The target was a MerR family transcriptional regulator from Snodgrassella.

Target sequence: MNNIQQDIELSFDDLVRACDNQSSWVLSLIAESVIPATQKPELERYTGYHMAIARRAWRIHRDFDASASATALILQLLDEVEDLRRRG

Starting nanobody, numbered sequentially along the chain: EVQLVESGGGLVQAGGSLRLSCAASGFTGPITMTTWYRQAPGKEREWVAAILVVGITFYADSVKGRFTISRDNSKNTVYLQMNSLKPEDTAVYYCNVETQESRGNFDLYWGQGTQVTVSS

The predicted pose of the binder on its target:
């Protein structure tokens, strides 16, 4: 079975680079459970899914000046809308 | 085919108003976020206003109170009502749309831009 590029393993540093090198931001996304991680997030391996979420969260933060908690809530609401649409 | 078409730009005197439109067509996935950006000559592109599918709106400080973003779902169109225009608002205005093809799969699309010129 092929291992499509979206399944490749990404590092913590890869997520940080996607967020304009703001490591504190990535850590705050982990703290808000936007990106799940164990006790050592800098050693975790991440997927393309996590990268997509990090980039989306970064756009919300960078452009709209939303806090980590506000960004987490917005992302949760967007997920709920998607879940409802799929049930629909 | 997927298209974003901005319209409504033009030349207006300071203090005047314009309404920009961003009409989306050909999208198969839902639009989750629409953002207006602008870029003046010699400057970096900057965000102006955004509307999320959940109805939350955001405005840059420089346009708060003067600009209003809204959405008409029946026409799949987002509007930017620009009042009390200033020469500093002169720029090409771009519509940016985020779509969600599946969970974790987001795409961004840009329109070609519409020129707004505010004379003093």
């Amino acid at each position: 079975m092929n291992n499509i590029q979206q399944d490749i393993e990404l590092s913590f540093d890869d997520l940080v680079r996607a967020c304009d090198n703001q490591s504190s931001w990535v850590l705050s996304l982990i703290a808000e459970s936007v990106i799940p991680a164990t006790q050592k997030p800098e050693l975790e391996r991440y997927t393309g899914y996590h990268m997509a979420i990090a980039r989306r969260a970064w756009r919300i933060h960078r452009d709209f000046d939303a806090s980590a908690s506000a960004t987490a809530l917005i992302l949760q609401l967007l997920d709920e809308v998607e879940d409802l649409r799929r049930r629909g | 085919e997927v298209q974003l078409v901005e319209s409504g730009g033009g030349l207006v005197q300071a203090g005047g108003s314009l309404r920009l439109s961003c009409a989306a067509s050909g999208f198969t996935g839902p639009i989750t976020m629409t953002t207006w950006y602008r870029q003046a000559p010699g400057k970096e592109r900057e965000w102006v206003a955004a509307i999320l599918v959940v109805g939350i709106t955001f405005y840059a400080d420089s346009v708060k109170g003067r600009f209003t973003i809204s959405r008409d779902n029946s026409k799949n169109t987002v509007y930017l009502q620009m009042n009390s225009l200033k020469p500093e608002d002169t720029a090409v205005y771009y519509c940016n749309v985020e779509t969600q093809e599946s969970r974790g799969n987001f795409d961004l699309y840009w329109g070609q831009g519409t020129q707004v010129t505010v004379s003093s």

All structures and outcomes here came from computed predictions, and none was measured.

With P30I in CDR1, the binder was predicted to grip the target better. Isoleucine kept the proline's contact with target R85. Elsewhere, binder T35 met target F64, binder V53 met target V81, and binder Q100 gained a hydrogen bond to target R56. Replacing the rigid proline may have let the loops settle closer to the target. This candidate became the parent.

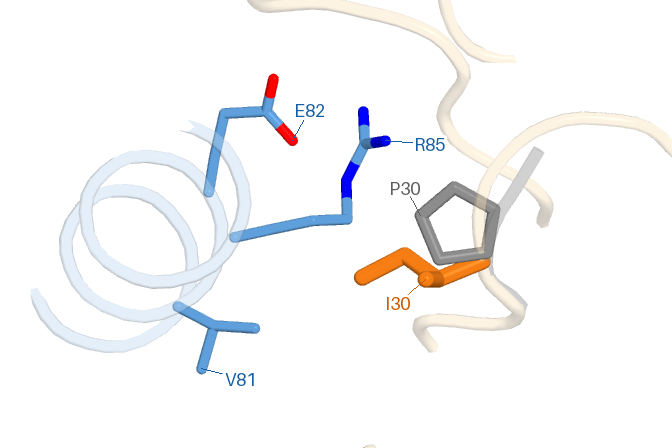
P30I near target V81, E82 and R85, with the old side chain gray, the new one orange and target residues blue. Here and below, any dashes link polar atoms that lie close in one sampled model; only those that persist from model to model count as bonds in the text.

Introducing T32S in CDR1 left predicted binding steady. Threonine had hydrogen-bonded to target R56, whereas serine only grazed R56 and L78. New contacts from binder I30 to target E82 and from binder Q100 to target D79 may have offset that loss. The parent was kept.

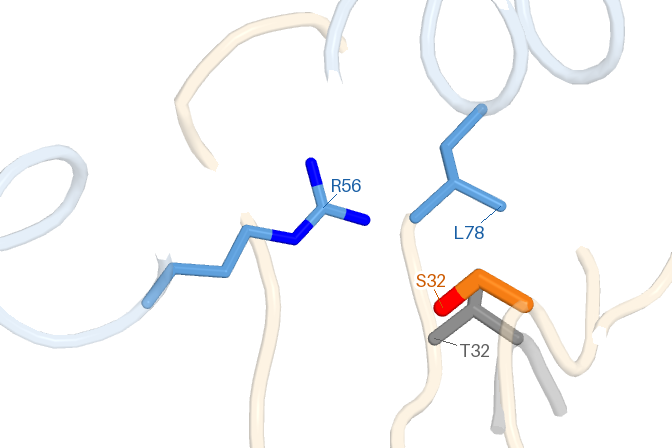
T32S with target R56 and L78.

For Q100R in CDR3, the computed effect on binding was strongly unfavorable. Glutamine had hydrogen-bonded to target R56, but with arginine the binder could not be placed reliably. A long, positive side chain beside the target's own arginine was plausibly a poor fit. The substitution was dropped.

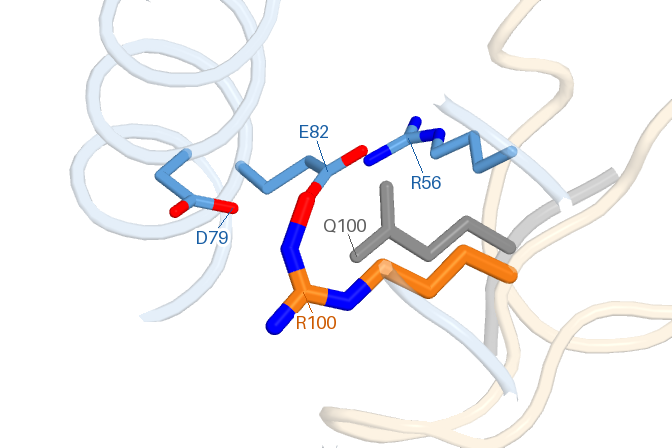
Q100R with target R56, D79 and E82.

The M33I variant, in CDR1, was predicted to bind the target better. Isoleucine kept methionine's contacts with target I60 and F64 and added L78, suggesting that a compact, branched side chain suited this hydrophobic patch. Binder I30 also gained target V81 and E82, and binder T32 gained target L78, although binder E101 lost a backbone hydrogen bond to target R85. This candidate, carrying P30I and M33I, became the parent.

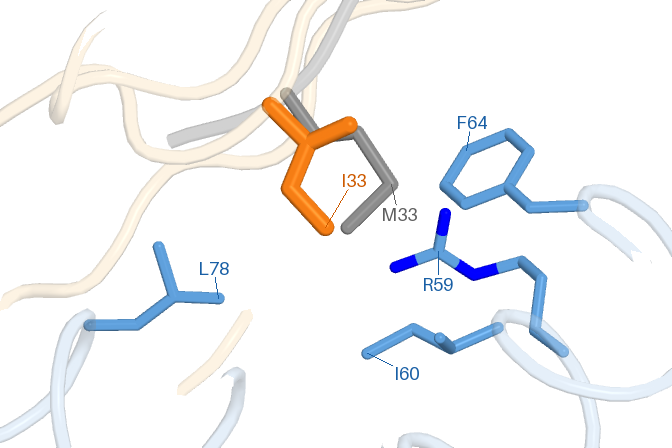
M33I with target R59, I60, F64 and L78.

On this parent, the Q100R variant lost much of its predicted affinity. Glutamine had hydrogen-bonded to target R56 and D79 and rested against E82, while arginine again yielded no trustworthy binding arrangement. The nearby acids evidently did not compensate, perhaps because neutral glutamine could both donate and accept hydrogen bonds among the mixed charges. The parent stayed.

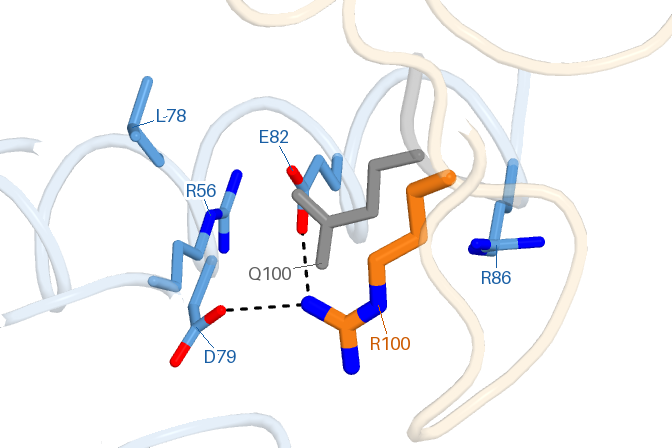
Q100R with target R56, L78, D79, E82 and R86.

Relative to the parent, G29S in CDR1 made the modelled interaction weaker. Neither residue held a consistent contact with the target, but neighboring binder I30 lost target V81. Glycine allows backbone angles that other residues disfavor, so it may have helped position the loop. The substitution was not kept.

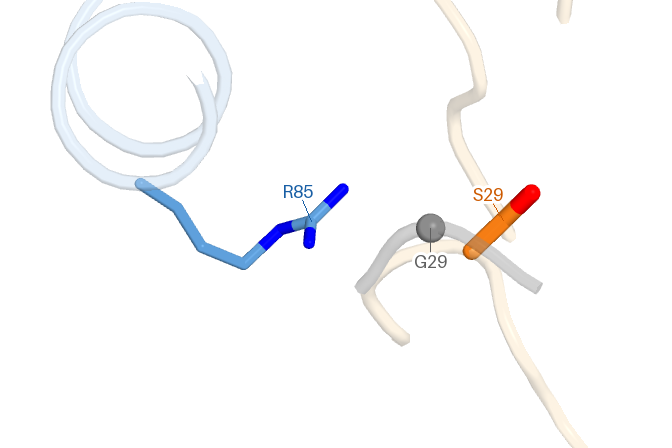
G29S with target R85.

With V53I in CDR2, the binder's predicted grip was about the same. Both side chains lay against target V81, so the extra carbon found no new partner. Contacts from binder Y37 to target D63 and from binder L52 to target L78 were reduced. Valine was retained.

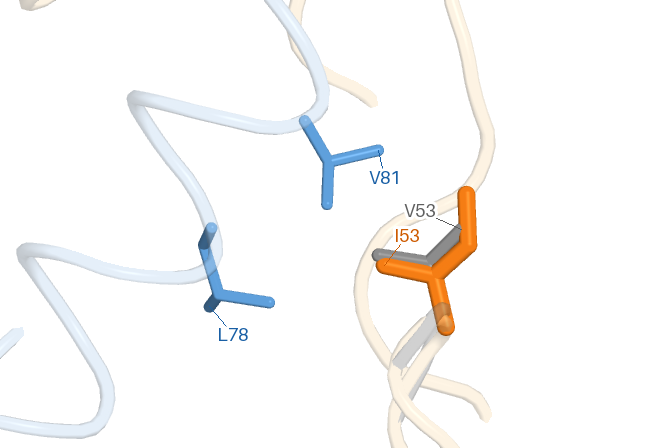
V53I with target L78 and V81.

Introducing T32R in CDR1 gave far looser predicted binding. Threonine had nestled against target L78, and the arginine variant had no dependable bound position. A site beside a leucine and close to target R56 probably had little tolerance for a bulky positive group. The parent was unchanged.

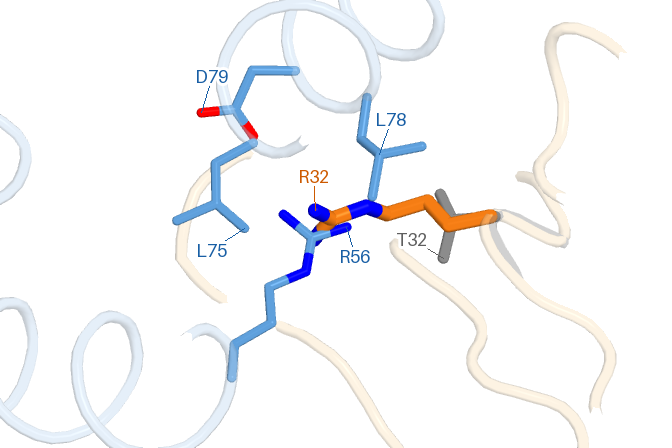
The T32R variant laid onto the parent's pose, with target R56, L75, L78 and D79.

For R103P in CDR3, the computed effect on binding was neutral. Arginine had formed salt bridges with target D79 and D83, whereas proline only brushed Y49, E82 and R86. Binder T32 also lost target L78, and binder T35 lost target F64. The contacts did not explain the even result, though salt bridges can add little when exposed to water. The parent kept its arginine.

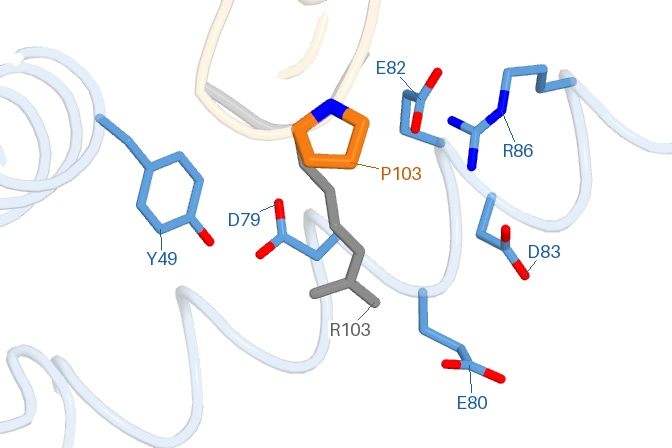
R103P with target Y49, D79, E82, D83 and R86.

The T32S variant of the current parent was predicted to bind about as well. Serine preserved threonine's contact with target L78 and added a hydrogen bond to R56. That bond had now been both lost and gained without a clear effect, suggesting that small size mattered more here. Threonine stayed.

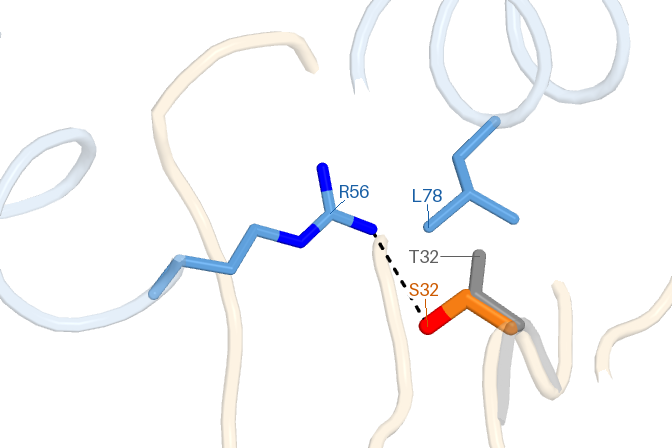
T32S with target R56 and L78.

The V54I variant, in CDR2, kept its predicted affinity. Valine had been at the fringe of target L77 and V81, and isoleucine made fuller contact with L77. A little more hydrophobic contact at this apparent edge of the interface seemed to count for little, and the substitution was not adopted.

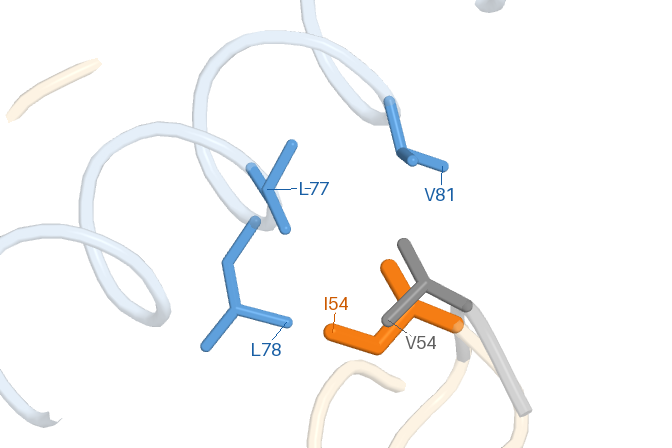
V54I with target L77, L78 and V81.

Relative to the parent, I33Q in CDR1 made the modelled interaction weaker. Isoleucine had touched target I60, F64 and L78, but glutamine kept only F64. Binder I30 lost target V81 and E82, and binder T32 traded target L78 for a hydrogen bond to R56. Binder Q100 and E101 gained backbone hydrogen bonds to target R85, yet these apparently could not make up for a polar amide in a hydrophobic patch. Isoleucine was retained.

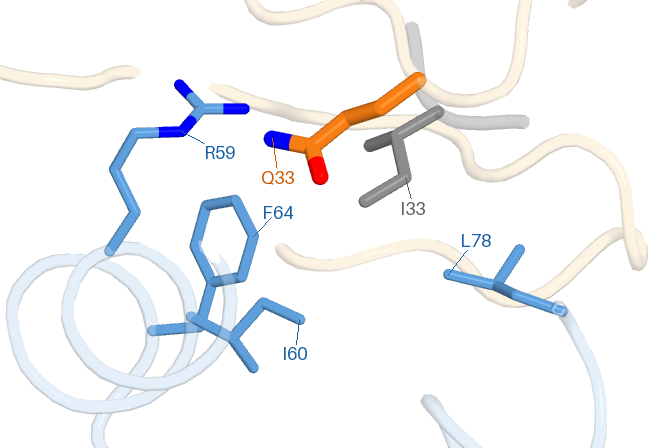
I33Q with target R59, I60, F64 and L78.

With Q100W in CDR3, the binder was predicted to grip the target worse. Tryptophan hydrogen-bonded to target E82 and leaned against E82 and R86, but gave up glutamine's bonds to R56 and D79. Binder R103 gained target Y49, while binder I30 lost target V81 and binder T32 and L52 both lost target L78. Like arginine, tryptophan may have been too large to take over glutamine's bridging role. The parent stood.

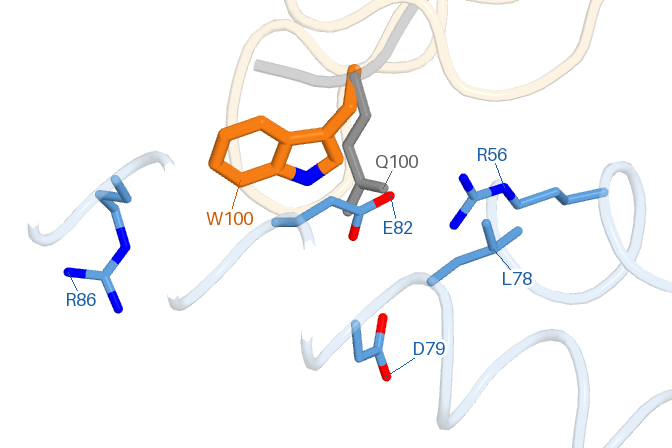
Q100W with target R56, L78, D79, E82 and R86.

Introducing F106N in CDR3 gave much looser predicted binding. The phenylalanine ring had covered target A52, I53 and R56, whereas asparagine reached only R56. The smaller, polar side chain probably left the nonpolar surface of A52 and I53 uncovered. This candidate was set aside.

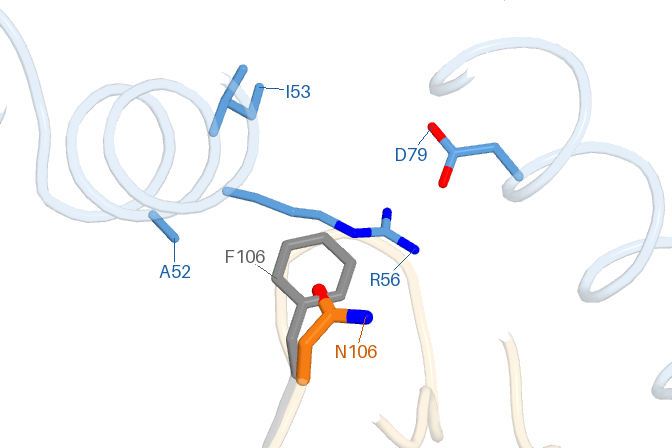
F106N with target A52, I53, R56 and D79.

For G29L in CDR1, the computed effect on binding was strongly unfavorable. Leucine, like glycine, made no lasting contact with the target. Binder E101 gained a backbone hydrogen bond to target R86, but binder T35, Y37 and L108 lost packing against target F64, D63 and R59, respectively. Together with the serine result, this suggested that a side chain here disturbed the loop and shifted how the binder sat. Glycine stayed.

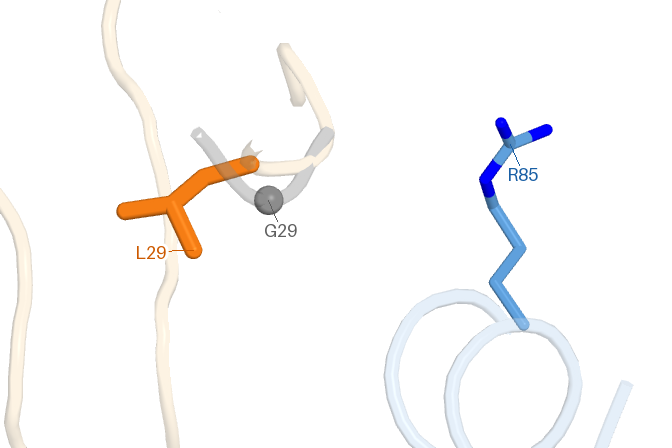
G29L with target R85.

The E98W variant, in CDR3, was predicted to bind the target far worse. Glutamate had lain along target R56 and formed a salt bridge with it, while tryptophan left the binder without a credible placement. Lost charge pairing, added bulk or both could have been responsible. The substitution was rejected.

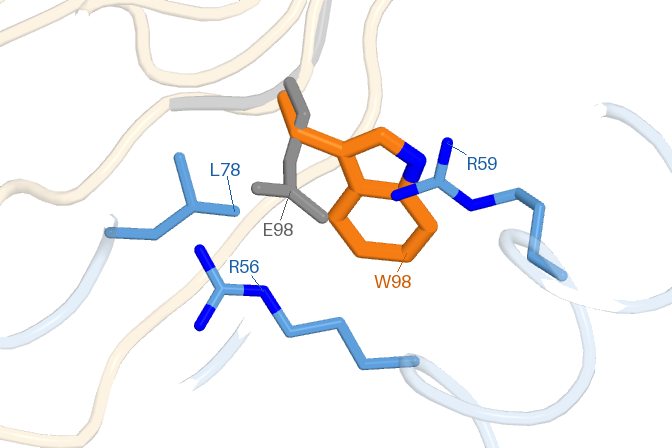
The E98W variant laid onto the parent's pose, with target R56, R59 and L78.

The best design overall carried P30I and M33I. It was predicted to bind far better than the starting nanobody, with moderate confidence in the modelled interface.

Final sequence: EVQLVESGGGLVQAGGSLRLSCAASGFTGIITITTWYRQAPGKEREWVAAILVVGITFYADSVKGRFTISRDNSKNTVYLQMNSLKPEDTAVYYCNVETQESRGNFDLYWGQGTQVTVSS

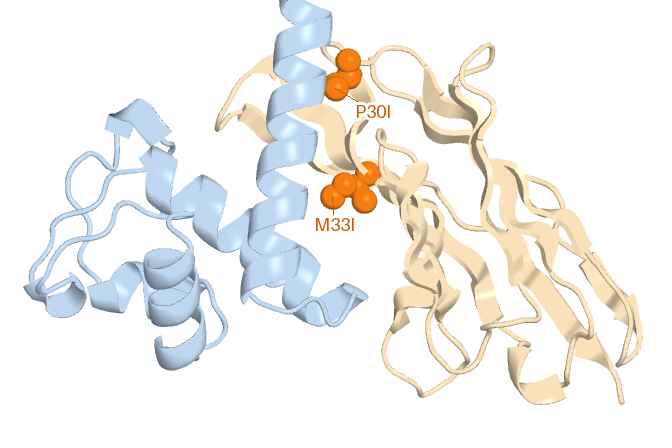
The final complex, with the target pale blue, the binder pale orange and the side chains that differ from the start as orange spheres.

On this helical face of the target, the predictions favored hydrophobic coverage in three places. Isoleucine at binder position 33 did best against target I60, F64 and L78. Isoleucine at binder position 30 lay along target V81, E82 and R85, and the ring of binder F106 covered target A52, I53 and R56. Binder T35, W47, A50 and F58 also surrounded target F64, and binder Y37 and W47 hydrogen-bonded to target D63, although none of these positions was varied.

Around target R56, the predictions favored an acidic partner at binder position 98, a neutral glutamine at 100 that also reached target D79, and a small threonine or serine at 32. They favored glycine at binder position 29 even without a direct contact. Binder positions 53 and 54 accepted valine or isoleucine, and the salt bridges of binder R103 appeared dispensable. The substitutions they disfavored were arginine or tryptophan crowded near target R56, polar amides at binder positions 33 and 106, and added side chains at 29.